# Fitting a minibinder to a colicin immunity protein

The helical face of this colicin immunity protein, from Gammaproteobacteria, posed a problem of mixed chemistry. Leucines and isoleucines lay among asparagines, threonines and charged groups, so a binder had to cover nonpolar surface without stranding the polar atoms beside it.

The target sequence was: MNDVQNRRILALLDMLYNTLGNKTTCKVCHKYFILILSVMNNLTINYGTETSPELSGISYEDANALITELILFIEDVDAENHEAYPGHLNEIKRILNFAIAA

The starting minibinder, 84 residues long, was: PKSKAAQLADLIEELKNSGLSPAEQNARIAEAVAELYPDDPETAKIMERVLAFALSIRAFPGNSPEEAEDLFQRLMKLFRQVED

Modelled complex:
Amino acid sequence: MNDVQNRRILALLDMLYNTLGNKTTCKVCHKYFILILSVMNNLTINYGTETSPELSGISYEDANALITELILFIEDVDAENHEAYPGHLNEIKRILNFAIAA
Amino acid sequence: PKSKAAQLADLIEELKNSGLSPAEQNARIAEAVAELYPDDPETAKIMERVLAFALSIRAFPGNSPEEAEDLFQRLMKLFRQVED
């Protein structure tokens, strides 16, 4: 169940990255950012039944690392710091794939 | 005039300092998104979930109060940039 939410985030992240490759505006990237955050709510809040990331299959450490890296990524997008994009993408994917495998 | 996202960000700042319970805060958020997006329930749900997530960061046990506040403020800064 929890790997479904992680795969949704990975798919949205791929769409965001493809958007950046097409030189679209920051507005489109912020829309994907908002969508990713809405899916992350399902990882930390199980619709009022469970409120722990560890109960949803992702640790608090991984959830913190994930949100921190997402924020850094979008801040670098706003700053047009293109050299940073692959590093952020790879780190987010590493966290999510590790969570799925665990 | 302020965007709907900026109005919601202002509400969340009020709620986090309000002394209200999490349930009361969530009820106020649900009321606000319904008022701001009366003809767009899909967007209302997305925004409600994002705000609930933003509040949940404060409860992450791995964060110091300073770290939690920094993440919250940076998240809200990005959230405020969402256009109507």
């Amino acid at each position: 169940m929890n790997d479904v939410q992680n795969r949704r985030i990975l798919a949205l992240l791929d769409m965001l990255y493809n958007t950046l490759g097409n030189k679209t505006t920051c507005k489109v990237c912020h829309k994907y950012f908002i969508l990713i955050l809405s899916v992350m709510n399902n990882l930390t809040i199980n619709y009022g039944t469970e409120t722990s990331p560890e109960l949803s299959g992702i640790s608090y450490e991984d959830a913190n690392a994930l949100i921190t890296e997402l924020i850094l990524f979008i801040e670098d997008v706003d700053a047009e710091n293109h050299e940073a994009y692959p590093g952020h993408l790879n780190e987010i994917k590493r966290i999510l794939n590790f969570a799925i495998a665990a | 005039p302020k965007s709907k996202a900026a109005q919601l960000a202002d509400l969340i700042e009020e709620l986090k300092n309000s002394g209200l319970s999490p349930a009361e805060q969530n009820a106020r958020i649900a009321e606000a998104v319904a008022e701001l997006y009366p003809d767009d329930p899909e967007t209302a749900k997305i925004m409600e979930r994002v705000l609930a997530f933003a509040l949940s960061i404060r409860a992450f046990p791995g964060n110091s109060p300073e770290e939690a506040e920094d993440l919250f403020q940076r998240l809200m800064k990005l959230f405020r940039q969402v256009e109507d």

Every structure and every verdict on binding below came from computation, and none from measurement. Each design mutated the binder in the best design so far and was compared with it. Only predicted improvements were carried forward.

## Helix 3 and the adjoining loop

The first design tried Phe53Trp/Leu75Pro, and predicted binding dropped sharply. Binder Phe53, on helix 3, had nestled among target Leu37, Met40, Asn41, Thr44 and Ile67, while binder Leu75, on helix 4, had met target Phe33 and Leu37. No reliable complex emerged. The indole may have been too large, or proline may have disrupted the helix.

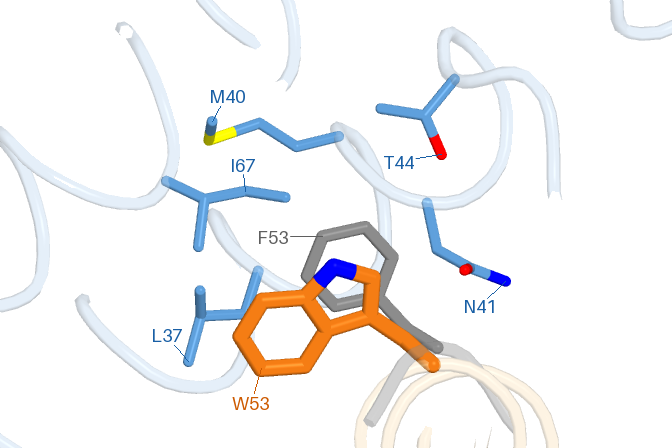
Phe53Trp is shown with the old side chain gray, the new one orange, and target Leu37, Met40, Asn41, Thr44 and Ile67 blue. Only one of the repeated predictions is pictured each time, with dashes for its possible hydrogen bonds; some don't hold up in repeat predictions, and the text doesn't count them.

Phe53Tyr/Phe60Tyr probably left the binder holding less tightly, according to the model. Binder Tyr53 kept most of the old packing but lost target Thr44. The new loop tyrosine hydrogen-bonded to that threonine and gave up target Ala63. A hydroxyl at position 53 may have been costly to bury, although neither mutation was tested alone.

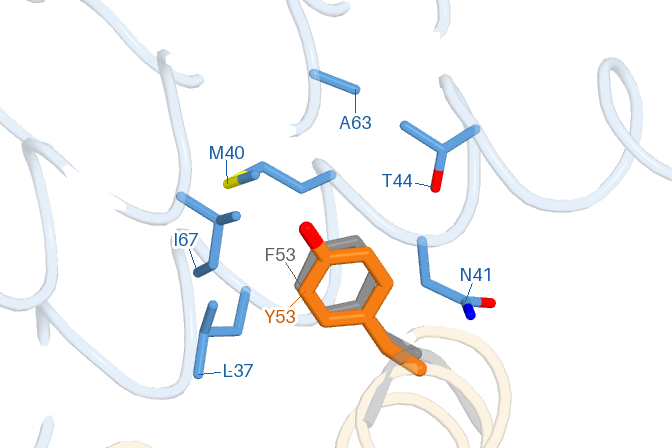
Phe53Tyr is shown among target Leu37, Met40, Asn41, Thr44 and Ile67.

With Phe60His/Phe79Val included, the binder was expected to fall far below the best design so far. Binder Phe60 had rested on target Tyr60, Ala63 and Asn64, and binder Phe79, on helix 4, had touched target Ile34. The variant could not be placed with confidence. Making one ring polar and removing the other plausibly sacrificed too much hydrophobic surface.

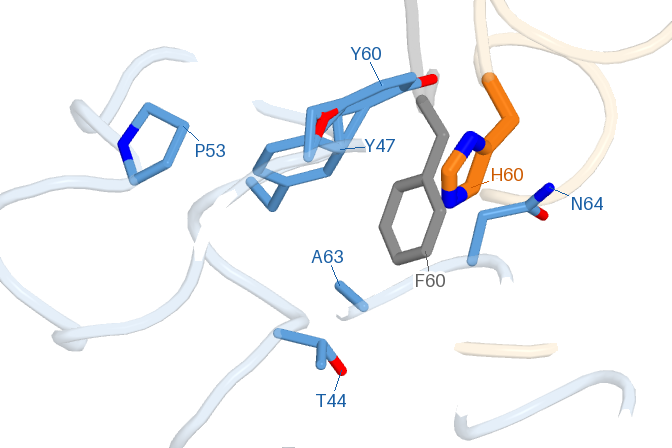
Phe60His is shown near target Thr44, Tyr47, Tyr60, Ala63 and Asn64.

Phe53His/Gly62His strongly disfavored binding in the prediction, which yielded no dependable arrangement of the chains. Histidine probably suited the largely nonpolar surroundings of binder Phe53 poorly. Binder Gly62, in the loop, had made no lasting target contact, but its replacement could also have contributed.

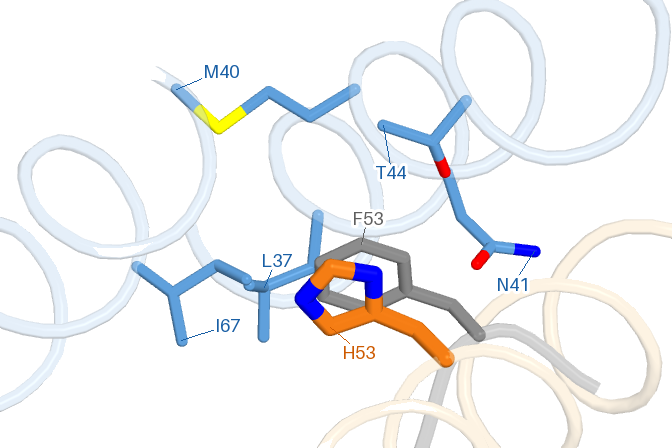
Phe53His is shown with target Leu37, Met40, Asn41, Thr44 and Ile67.

Gly62Leu was tried alone, and modelled binding fell steeply, again without a trustworthy complex. Lost contacts could not explain this, since the glycine had no steady ones. Glycine permits backbone angles and close approaches that other residues resist, so the binder's loop may have depended on it.

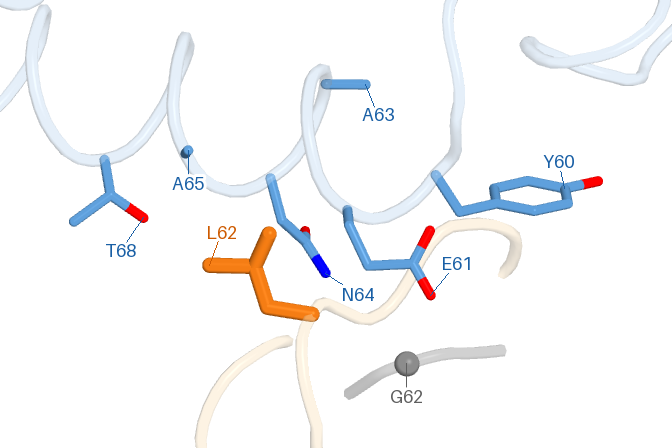
Gly62Leu is laid onto the earlier design's pose, near target Tyr60, Glu61, Asn64 and Thr68.

Arg49Met/Ala54Leu, both on helix 3, probably tightened binding, as computed. Binder Met49 kept the arginine's contact with target Ser38 but not Asn41, while Leu54, like the alanine, had no steady partner on the target. Binder Ile57 and Phe60 gained target Ile67, and Phe60 exchanged target Tyr60 and Ala63 for Tyr47; binder Leu75 lost target Leu37. This suggested a repacking that could not be assigned to either mutation alone. Both were carried forward.

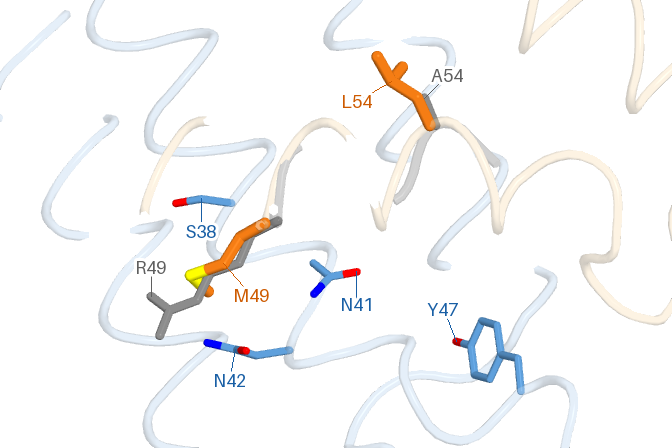
Arg49Met/Ala54Leu is shown with target Ser38, Asn41, Asn42 and Tyr47.

## Helix 4 and the loop leading into it

Carrying Arg74Ala, the binder was predicted to trail the best design so far by a wide margin. Binder Arg74 had laid its aliphatic stem on target Ile71 and formed a salt bridge with target Glu75. Alanine did neither and instead touched target Tyr17, outside the original site. The hydrogen bond from binder Asn63 to target Asn64 also vanished, suggesting that the arginine helped position the whole binder.

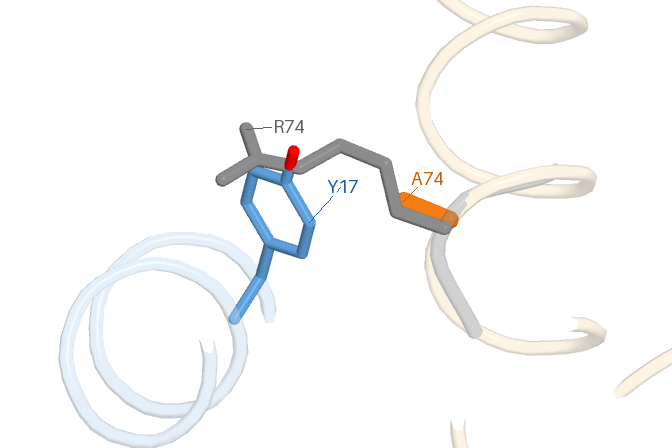
Arg74Ala is shown beside target Tyr17, with the old binder laid onto the new pose.

Phe60Ile, within the binder's loop, favored binding in the model. The phenylalanine had touched target Thr44, Tyr47 and Ile67, whereas isoleucine packed against Tyr47. Elsewhere, binder Asn63 gained packing with target Asn64, and binder Leu71 with target Ile71. The smaller hydrophobic side chain may have let its neighbors settle closer. The mutation was kept.

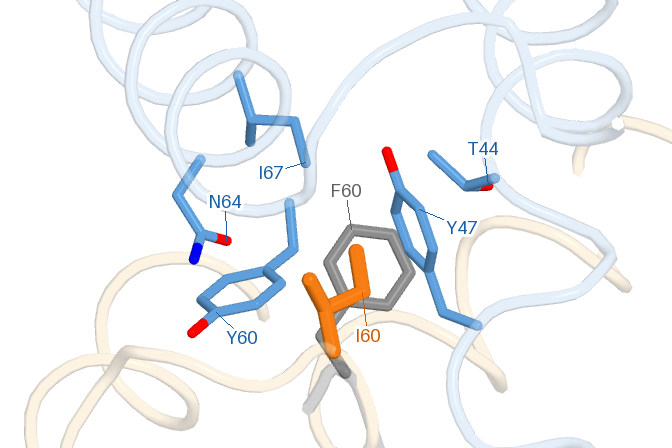
Phe60Ile is shown with target Thr44, Tyr47, Tyr60, Asn64 and Ile67.

The next design tried Leu71Lys/Gln81Lys on helix 4, and predicted binding rose. Binder Lys71 retained target Ile71 and traded Thr68 for Ile67, presumably using its methylene chain as a nonpolar surface. Binder Gln81 had only grazed target His30 and Asp78, but Lys81 lay against the histidine and formed a salt bridge with the aspartate. Binder Ser56 also gained a hydrogen bond to target Thr44. The new charge pair was a plausible contributor, though not an isolated one, and both lysines were retained.

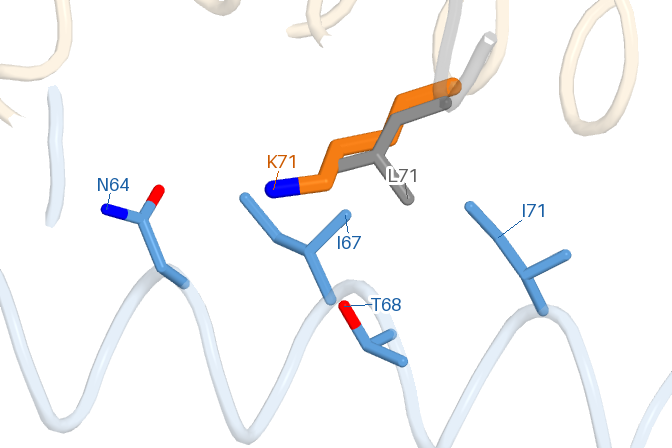
Leu71Lys is shown with target Asn64, Ile67, Thr68 and Ile71.

## The hydrophobic center and its borders

Phe53Leu/Pro61Val probably loosened binding, by the model's estimate. Binder Leu53 reached target Leu37 and Asn41 but no longer Met40, Thr44 or Ile67. Binder Pro61 had lain against target Tyr47 and Tyr60, with its backbone hydrogen-bonded to target Asn64; valine met target Ile67 instead. An underfilled center or a less constrained loop could have been responsible.

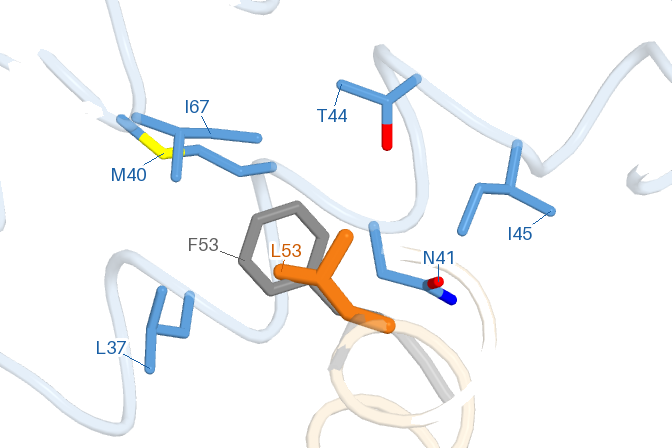
Phe53Leu is shown among target Leu37, Met40, Asn41, Thr44 and Ile67.

With Ala52Phe/Arg74Phe present, the binder was expected to perform far worse than the best design so far. Binder Ala52, on helix 3, had merely brushed target Asn41, whereas Phe52 met target Thr51. Binder Phe74 left target Ile71 and Glu75 for Tyr17, Leu20 and Gly21. The whole binder shifted, bringing its loop against target Asn6 and Leu10. As with alanine at 74, losing the salt bridge may have freed it to move, though added bulk at 52 could also have mattered.

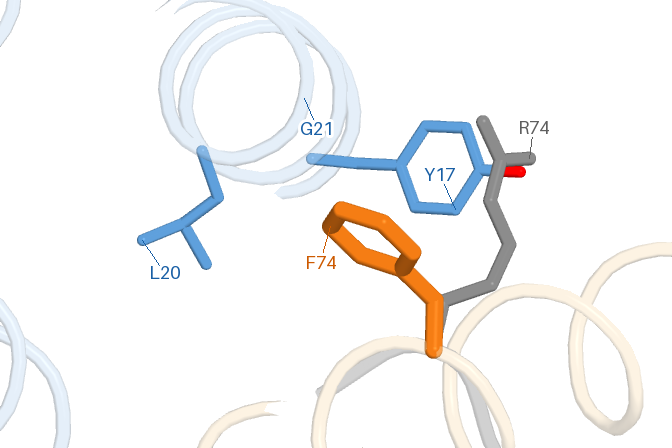
Arg74Phe is shown with target Tyr17, Leu20 and Gly21, with the old binder laid onto the new pose.

Pro61Tyr, in the binder's loop, disfavored computed binding. The tyrosine hydrogen-bonded to target Asn64, including its backbone, and packed against Asn64 and Ile67. However, the proline's contacts with target Tyr47 and Tyr60 disappeared, as did the hydrogen bonds from binder Ser56 and Asn63. The new interactions apparently did not repay those displaced.

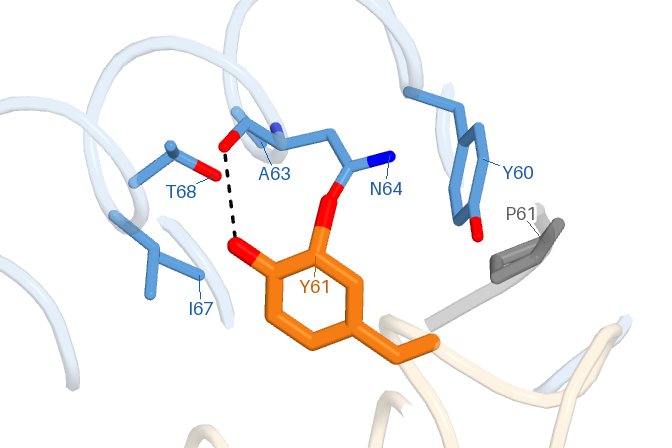
Pro61Tyr is shown near target Tyr60, Asn64 and Ile67, with the old binder laid onto the new pose.

When Phe53Leu/Arg74Trp was tried, predicted binding dropped greatly, and no credible complex was found. The pair removed both the binder's central phenyl ring and its charged partner for target Glu75. Either loss could have contributed.

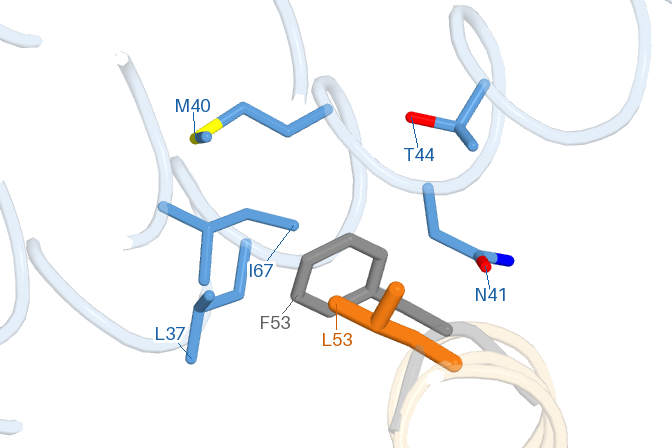
Phe53Leu is shown with target Leu37, Met40, Asn41, Thr44 and Ile67.

Pro61Leu/Leu75Pro probably left binding much weaker, according to a prediction that could not settle the binder's position. Binder Leu75 had by now been touching target Leu37 and Ile71. Proline lacks the amide hydrogen needed within a helix and may have distorted helix 4, while leucine at 61 may have altered the loop's fit against the target's tyrosines.

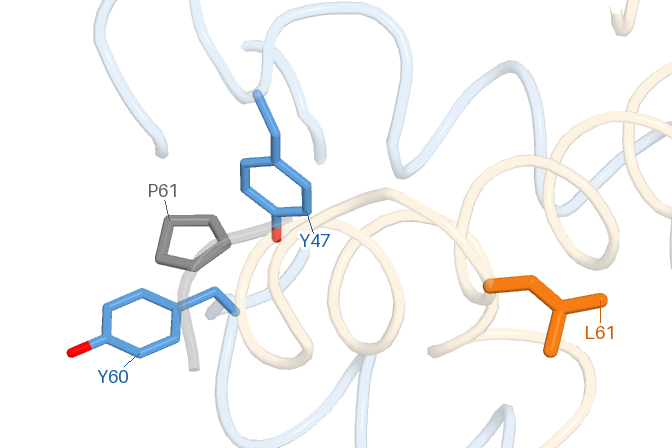
Pro61Leu is laid onto the earlier design's pose, beside target Tyr47 and Tyr60.

With Val50Thr/Val82Phe included, the binder was predicted to track the best design so far closely. On helix 3, binder Thr50 kept target Ile34 and Leu37, lost Ser38, and hydrogen-bonded to the backbone of Ile34. In the binder's tail, Phe82 kept target Ile34 and added Lys31. Threonine's resemblance to valine in shape may explain the tolerance. The added contacts brought no clear gain, and neither mutation was kept.

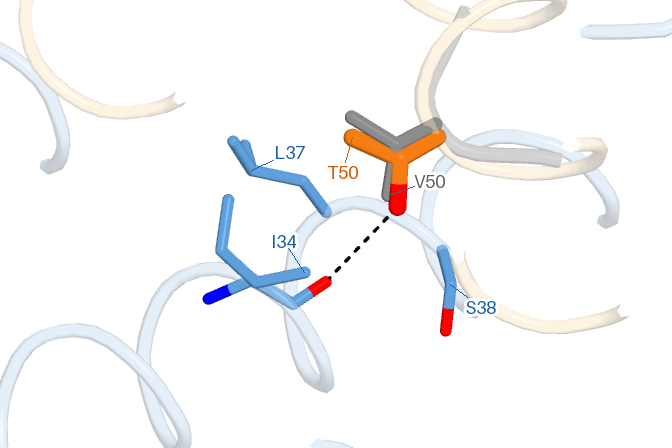
Val50Thr is shown with target Ile34, Leu37 and Ser38.

Ala52Thr/Leu75Lys strongly disfavored modelled binding. Binder Thr52 made no steady target contact, and Lys75 kept target Ile71 but lost Leu37. Binder Lys71 gained hydrogen bonds to target Asn64 and Thr68, but those from helix 3 to target Asn41 and Thr44 were lost. Placing a charge in the nonpolar center was a likely cost, though the threonine's share remained unknown.

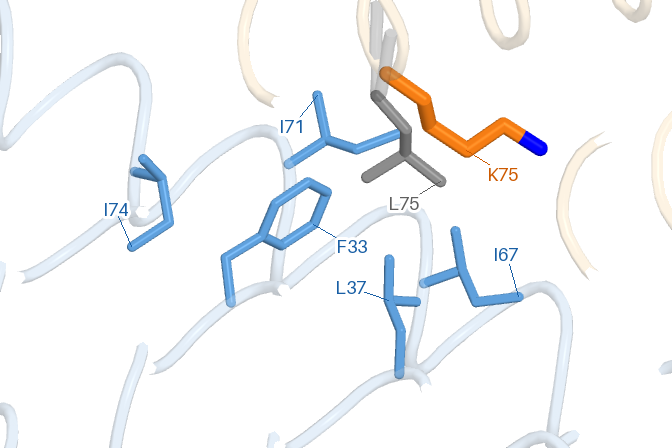
Leu75Lys is shown among target Phe33, Leu37, Ile67, Ile71 and Ile74.

Phe53His/Glu83Gln was tried, and computed binding declined. Binder His53 touched target Asn41 and hydrogen-bonded to Thr44, but gave up the nonpolar Leu37, Met40 and Ile67. In the tail, binder Gln83 still touched target Lys27 but lacked the glutamate's salt bridge. Both losses plausibly counted.

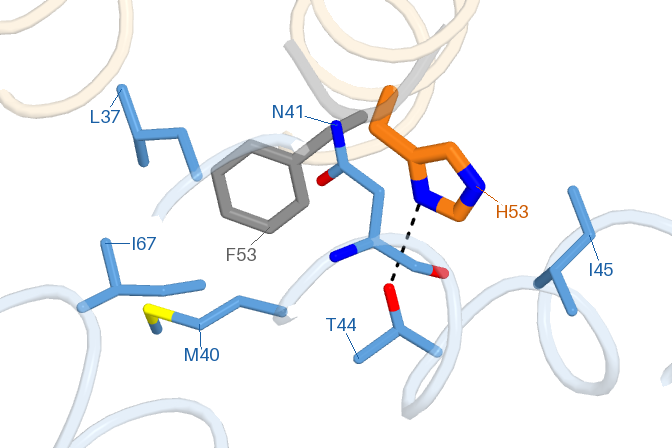
Phe53His is shown among target Leu37, Met40, Asn41, Thr44 and Ile67.

## The whole interface

The best design overall carried Arg49Met/Ala54Leu/Phe60Ile/Leu71Lys/Gln81Lys. It was predicted to bind far better than the starting design, with a confidently modelled interface.

Its sequence was: PKSKAAQLADLIEELKNSGLSPAEQNARIAEAVAELYPDDPETAKIMEMVLAFLLSIRAIPGNSPEEAEDKFQRLMKLFRKVED

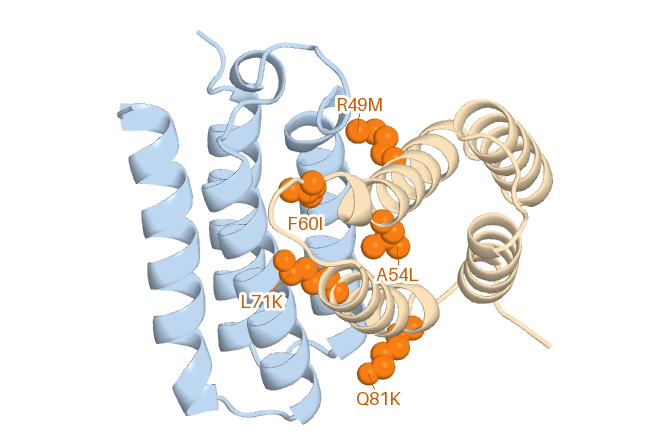
The final complex is shown with the target pale blue, the binder pale orange, and side chains that differ from the start as orange spheres.

At the center, the predictions favored hydrophobic cover for target Leu37, Met40, Ile67 and Ile71, supplied by binder Phe53 and Leu75. Every design replacing either fared worse, although each also carried a second mutation. Nearby, binder Val50 and Val82 covered target Ile34 and tolerated a joint change to threonine and phenylalanine, while Met49 and Leu54 were favored as a pair.

In the binder's loop, the predictions favored isoleucine at 60 and proline at 61 against target Tyr47, followed by glycine at 62. Around the edge they favored complementary charges, with binder Arg74, Lys81 and Glu83 facing target Glu75, Asp78 and Lys27, respectively. Of these, only Arg74 was tested alone. Lysine also suited binder position 71, where it packed against target isoleucines, when introduced with Lys81.

The changes to avoid in the binder, on this computed evidence, were a larger, smaller or more polar residue at 53, proline or lysine at 75, replacement of the loop's Pro61 or Gly62, and loss of the arginine at 74.